Client: The target is a ferredoxin from Herbaspirillum, with this sequence: MSTQTVSETRNVHQSSQQTSSSSSMTTCLQACQHCHEVCRKAAFGISPAAAQELAADDVRLLLECAELCQLSANWQLAGSQYCRQICGICAEVCRHCQARCNANDDMQECATVCQRCAESCEAMSSMS

My starting design is an 85-residue minibinder: GIDTEGLSKEQKEALAFVNDQKLMNKANFKGQMRAFEVLKKKTKEKGGPDAKDILEHLEKARKAAKKLHKEQMKAFEAEMEAIAN

This is the structural model for those sequences.
Amino acid sequence: MSTQTVSETRNVHQSSQQTSSSSSMTTCLQACQHCHEVCRKAAFGISPAAAQELAADDVRLLLECAELCQLSANWQLAGSQYCRQICGICAEVCRHCQARCNANDDMQECATVCQRCAESCEAMSSMS
Amino acid sequence: GIDTEGLSKEQKEALAFVNDQKLMNKANFKGQMRAFEVLKKKTKEKGGPDAKDILEHLEKARKAAKKLHKEQMKAFEAEMEAIAN
């Protein structure tokens, strides 16, 4: 993933090699990676001078969510037999993060991304 | 902290930049540790036949993250020392 291909813009791309039988895992992986990026940018894009617009608890939640999403993506990339269980937990945290981001007009991108990640992880965790 | 006595303006600015990077790295690390805590707690609460193995994998990952963080802190300190000298 972060290794190459079509290093093009964004990505996706590589898009083409994956088989359709794994399309739900690919969607969940991409959602987790995107959620990680967006939550980290939200947490660190708020400088100490702007911290008054975000409570310290919100910054902590964003970083927790970002790192949970990264762990979920790592386990999916590794083909872990436990990725479904990890995704289920990731979805729970993403739903919590979504709710907190929805309360802040400036965090709507983060709320949208967390929602999509939660939905994808819920789908993944419910597969047998 | 690094003693800034006698440093040039450029050295002080470089130290401030590296220190900011170090602080962001610490915040990320705290997020990582909280993420491991959440995953372990919820894995224990959900239980099931895989819980033990998942907890073992999480602990290995947590230890690796702590080891990496220690190396990163050493690198930040070495860079700050080099700037000051």

Where does it sit?

Consultant: Its first two helices lie across a mostly helical surface. The target offers a hydrophobic patch of L68, L71, I86 and I89, the aromatic rings of F44, W75 and Y82, and charged groups including R40, E64, E67 and E92. All the structures and binding changes here are computed predictions, not observations.

Client: How would binding shift with A61D? The binder's A61, in helix 2, has no steady target contact.

Consultant: It would probably strengthen greatly. D61 hydrogen-bonds to the target's W75. A carboxylate can accept a bond from the indole NH, as a methyl group cannot, which may anchor helix 2. This design becomes the current lead.

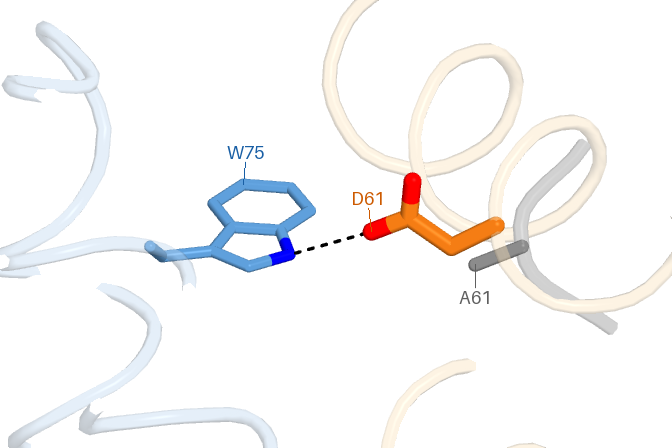
A61D beside the target's W75, with the old side chain gray, the new one orange and the target's residue blue. Only one of the repeated predictions is pictured each time, with dashes for its possible hydrogen bonds; the description keeps to bonds found in a majority of the models.

Client: Would V38A hurt binding? V38, in helix 1, rests against the target's L68.

Consultant: Yes, it's predicted to hurt. A38 only grazes the target's E64 and I89, and the binder's L23 and K30 lose contacts too. Alanine is probably too short to cover L68, so valine stays.

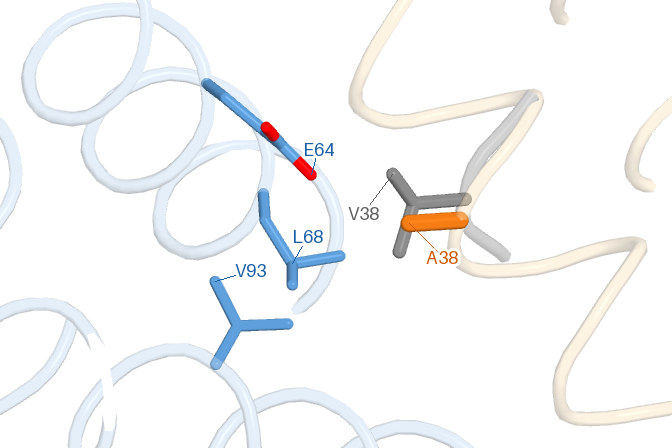
V38A with the target's E64, L68 and V93.

Client: Any penalty from D53M? D53, in helix 2, lies against the target's Y82 and hydrogen-bonds to it.

Consultant: None is predicted, and no bonus either. M53 still touches Y82 without the hydrogen bond, suggesting that the bond is dispensable or that nonpolar contact makes up for it. The current lead stands.

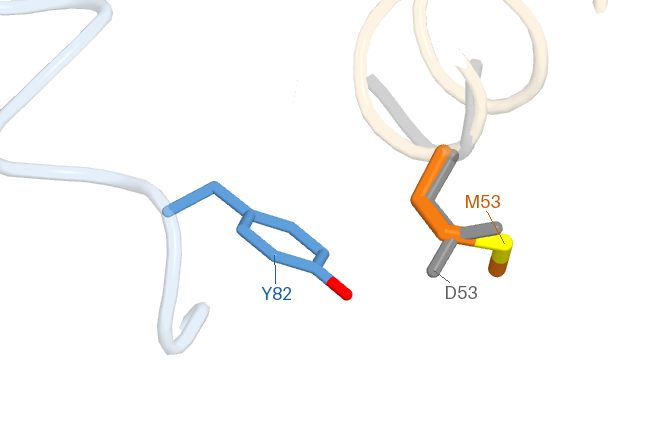
D53M next to the target's Y82.

Client: How does N28S/V38I compare with the current lead? In helix 1, N28 skims the target's R40 and E67, while V38 meets its L68.

Consultant: It is predicted to bind more tightly. S28 hydrogen-bonds to R40, and I38 lightly touches the target's E64 and V93. The small hydroxyl may suit the arginine while isoleucine preserves nonpolar bulk, but neither swap can take the credit alone. Both join the current lead.

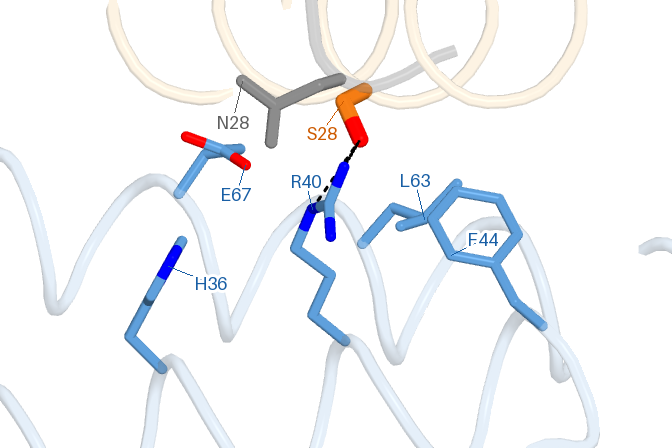
N28S among the target's H36, R40, F44, L63 and E67.

Client: Is the binder improved by S28F/K42N? S28 has that bond to R40, and K42, further along helix 1, touches the target's I89 and forms a salt bridge with its E92.

Consultant: It appears not; predicted binding hardly changes. F28 lies against the target's R40, F44 and L63. N42 keeps I89 but loses the bridge, and the binder's K46 slips off I89. Aromatic packing may offset the lost polar bonds, or neither swap may matter much. Neither is kept.

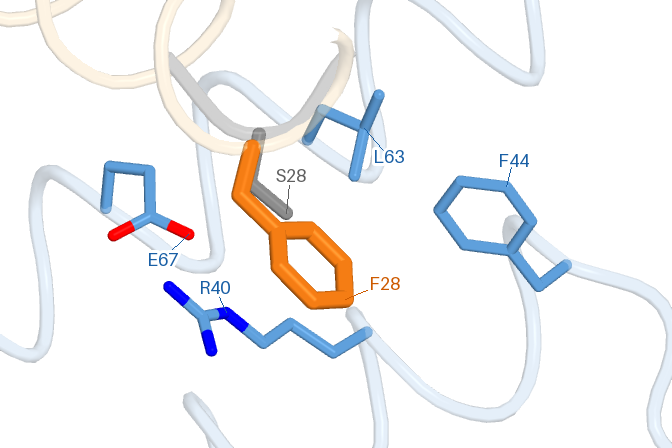
S28F with the target's R40, F44, L63 and E67.

Client: Should I worry about L39A? L39, in helix 1, presses against the target's L68, L71 and I89.

Consultant: No, it is expected to enhance binding. A39 only brushes those residues and I86, and the binder's H57 loses contact with the target's Y82. The contacts don't explain the gain, though leucine may crowd this spot. L39A enters the current lead.

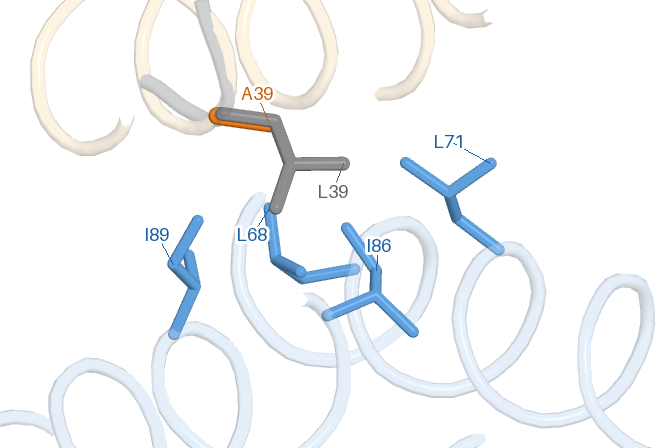
L39A facing the target's L68, L71, I86 and I89.

Client: What would D50H/L58K do to binding? In helix 2, D50 touches the target's Y82 and hydrogen-bonds to its Q85, while L58 sits against its L71 and W75.

Consultant: It would likely weaken it severely. The binder can't be placed reliably, so there are no new contacts to describe. Burying lysine's charge against nonpolar side chains is a plausible cause, as is disturbing the Q85 bond. Both swaps are dropped.

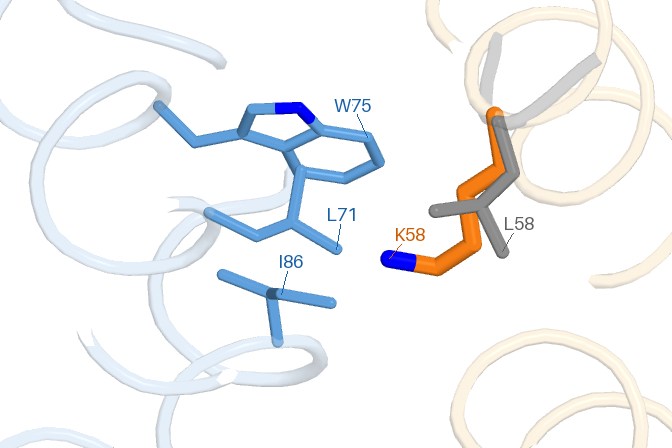
L58K laid onto the earlier design's pose, with the target's L71, W75 and I86.

Client: Would R34K loosen the binder's hold? R34, in helix 1, touches the target's R60 and forms a salt bridge with its E64.

Consultant: No, the prediction shows no real effect. K34 still touches E64, without the bridge or the R60 contact. Losing an attraction may be balanced by leaving a like charge. Arginine stays.

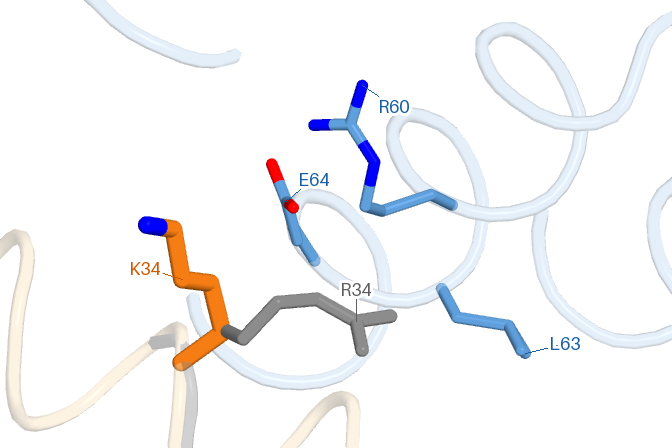
R34K near the target's R60, L63 and E64.

Client: Any binding cost to Q32Y/A39W? In helix 1, Q32 rests on the target's E67, and A39 just reaches the hydrophobic patch.

Consultant: Yes, a large predicted penalty. Y32 touches the target's E67 and L71 and hydrogen-bonds to its N74, while W39 meets its L68, L71, S72, I86, I89 and C90. More contact need not mean a better fit: tryptophan may overfill a place where alanine beats leucine, although tyrosine could share the blame. The current lead is unchanged.

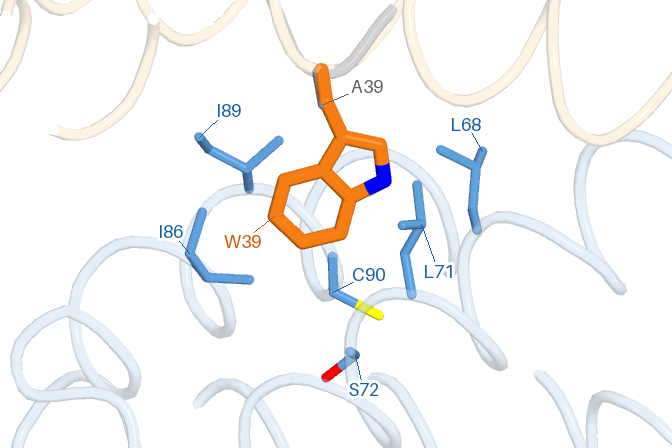
A39W with the target's L68, L71, S72, I86, I89 and C90.

Client: Describe how K46M compares with the current lead. K46, late in helix 1, lies on the target's I89 and pairs with the charge of its E92.

Consultant: Its modelled binding is about the same. M46 has no salt bridge and scarcely reaches I89, so this lysine's contacts probably contribute little. The swap is set aside.

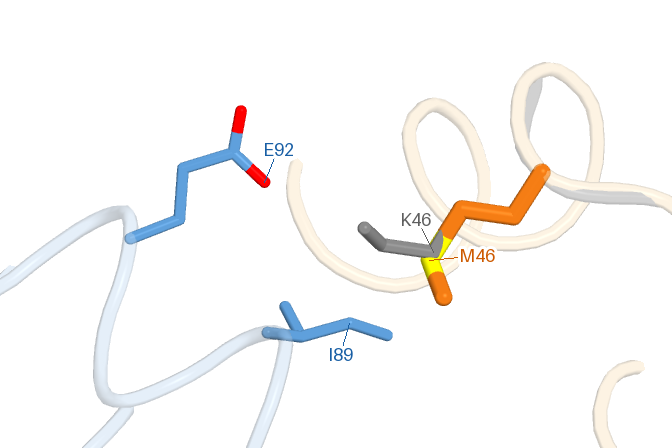
K46M beside the target's I89 and E92.

Client: Does K42H improve the design? K42 contacts the target's I89 and has its own salt bridge to E92.

Consultant: Apparently not; computed binding stays level. H42 keeps the I89 contact and hydrogen-bonds to E92, which may be an adequate substitute for the bridge. Lysine remains.

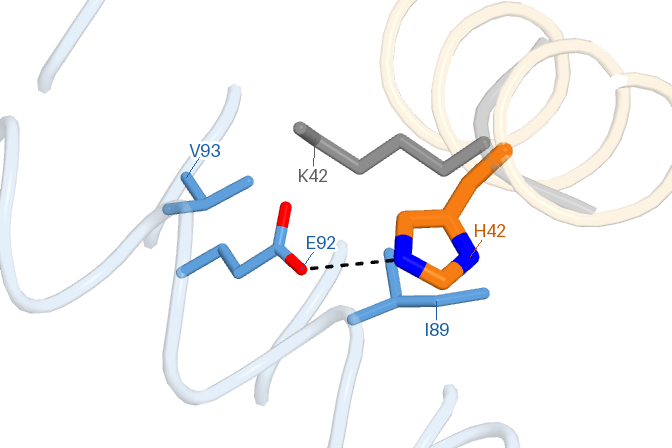
K42H with the target's I89, E92 and V93.

Client: Should I worry about G31N/K42E? G31, in helix 1, makes only faint contact with the target's L63, E64 and E67, and K42 still meets its I89 and E92.

Consultant: Yes, binding is predicted to worsen sharply, and no dependable arrangement of the complex emerges. E42 could repel E92, and asparagine may not fit where glycine does. Their effects can't be separated, and neither is carried forward.

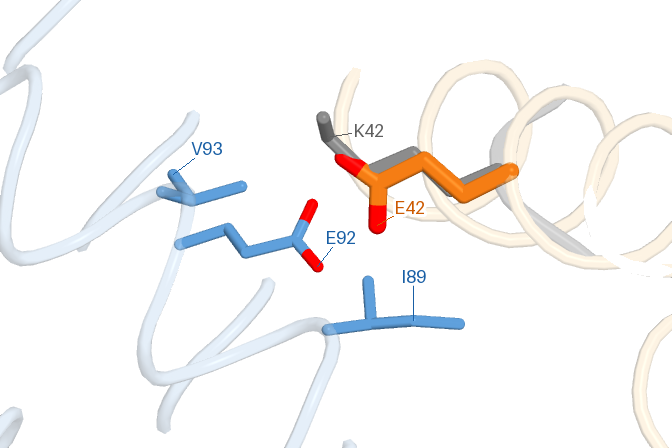
K42E superimposed on the earlier design's pose, with the target's I89, E92 and V93.

Client: How would binding respond to A39E? A39 lightly touches the target's L68, L71, I86 and I89.

Consultant: It is expected to weaken greatly, and the binder's position becomes uncertain. Glutamate would presumably have to shed water to enter a hydrophobic patch that offers no countercharge. Alanine stays.

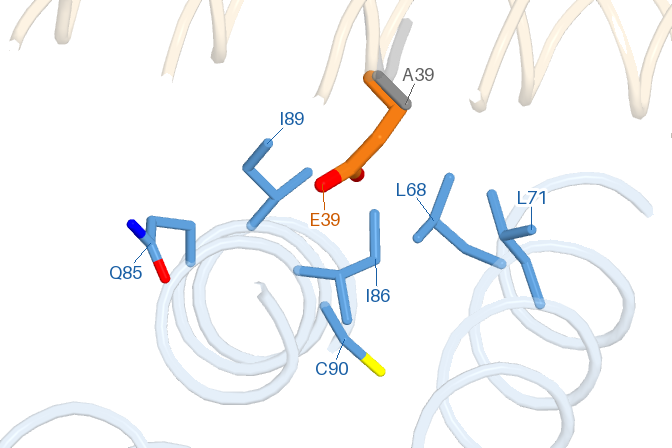
A39E laid onto the earlier design's pose, among the target's L68, L71, Q85, I86, I89 and C90.

Client: Would K46R/E56K hurt? K46 contacts the target's I89 and E92, while E56, in helix 2, has no lasting contact with the target.

Consultant: No, the predicted effect is negligible. R46 keeps I89 and the E92 bridge, touches the target's G88, and hydrogen-bonds to the backbone of its Q85 and G88. K56 finds no steady partner. The extra bonds may merely replace bonds to water. The current lead holds.

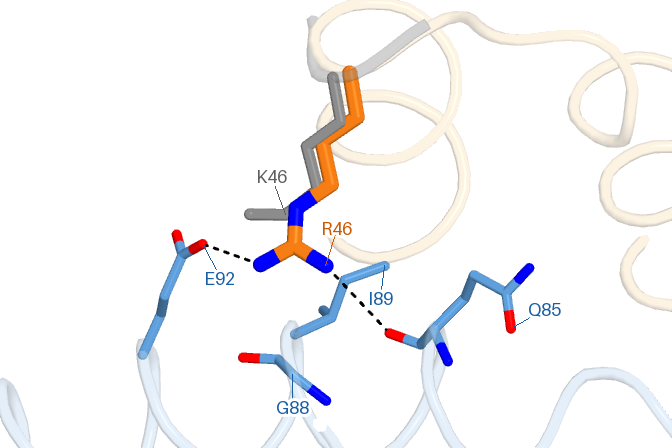
K46R with the target's Q85, G88, I89 and E92.

Client: Is there a penalty for G31R/D50I? G31 skims the target's L63, E64 and E67, and D50 touches its Y82 and bonds to its Q85.

Consultant: Yes, a heavy one is predicted. R31 meets L63 and E67 but brings positive charge close to the target's R40. The binder's S28 loses its bond to R40, and its M24 and A27 come off the target's F44. I50 touches Y82 and Q85 without a hydrogen bond. Repulsion and bulk may displace helix 1, though the lost Q85 bond could matter too. Neither swap is kept.

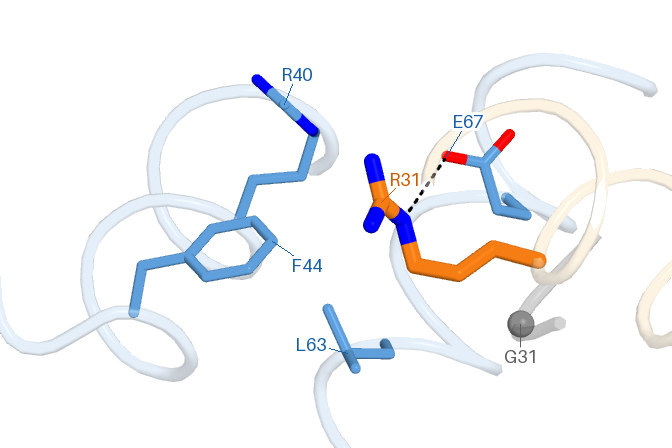
G31R near the target's R40, F44, L63 and E67.

Client: Is A27F/H57M an improvement? A27, in helix 1, touches the target's F44, and H57, in helix 2, touches its W75.

Consultant: It appears not; predicted binding is much the same. F27 stays on F44, and M57 reaches the target's Y82 as well as W75. The existing side chains may already cover these rings well enough, and they stay.

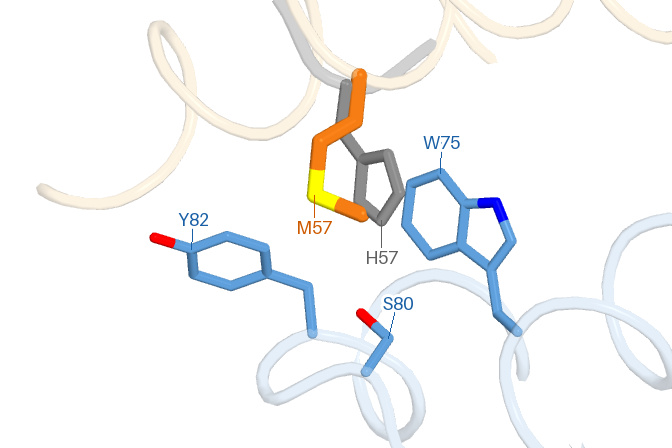
H57M with the target's W75, S80 and Y82.

Client: Which design comes out best overall?

Consultant: The one carrying N28S/V38I/L39A/D61 in place of the starting residues, that is, N28S/V38I/L39A/A61D. It is predicted to bind far better than the start: GIDTEGLSKEQKEALAFVNDQKLMNKASFKGQMRAFEIAKKKTKEKGGPDAKDILEHLEKDRKAAKKLHKEQMKAFEAEMEAIAN

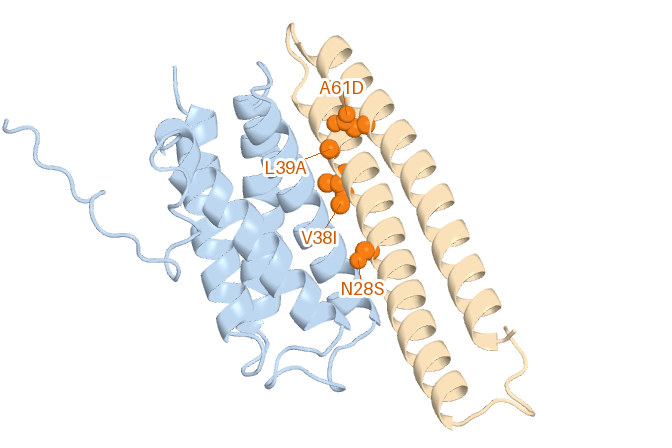
The whole final complex, with the target pale blue, the binder pale orange and the side chains that differ from the start as orange spheres.

Client: So what does this target want from a binder?

Consultant: The predictions most clearly favor a hydrogen-bond acceptor such as aspartate at binder position 61, facing the target's W75, and a small nonpolar residue at 39, over the hydrophobic patch. Position 38 does better with a branched hydrophobic side chain than with alanine, and isoleucine there works well together with serine at 28, facing the target's R40.

Around these, the binder's M24 and A27 cover the target's F44, its A35 and F36 meet L68 and L71, and its I54, H57 and L58 gather on W75, though several of these are never varied. Binder positions 34, 42, 46 and 53 each tolerate losing a salt bridge or hydrogen bond.

The predictions argue against glutamate at 39. Less certainly, because the swaps come in pairs, they discourage great bulk at 39 and negative charge at 42, and favor keeping the binder's tiny G31, hydrogen-bonding D50 and nonpolar L58.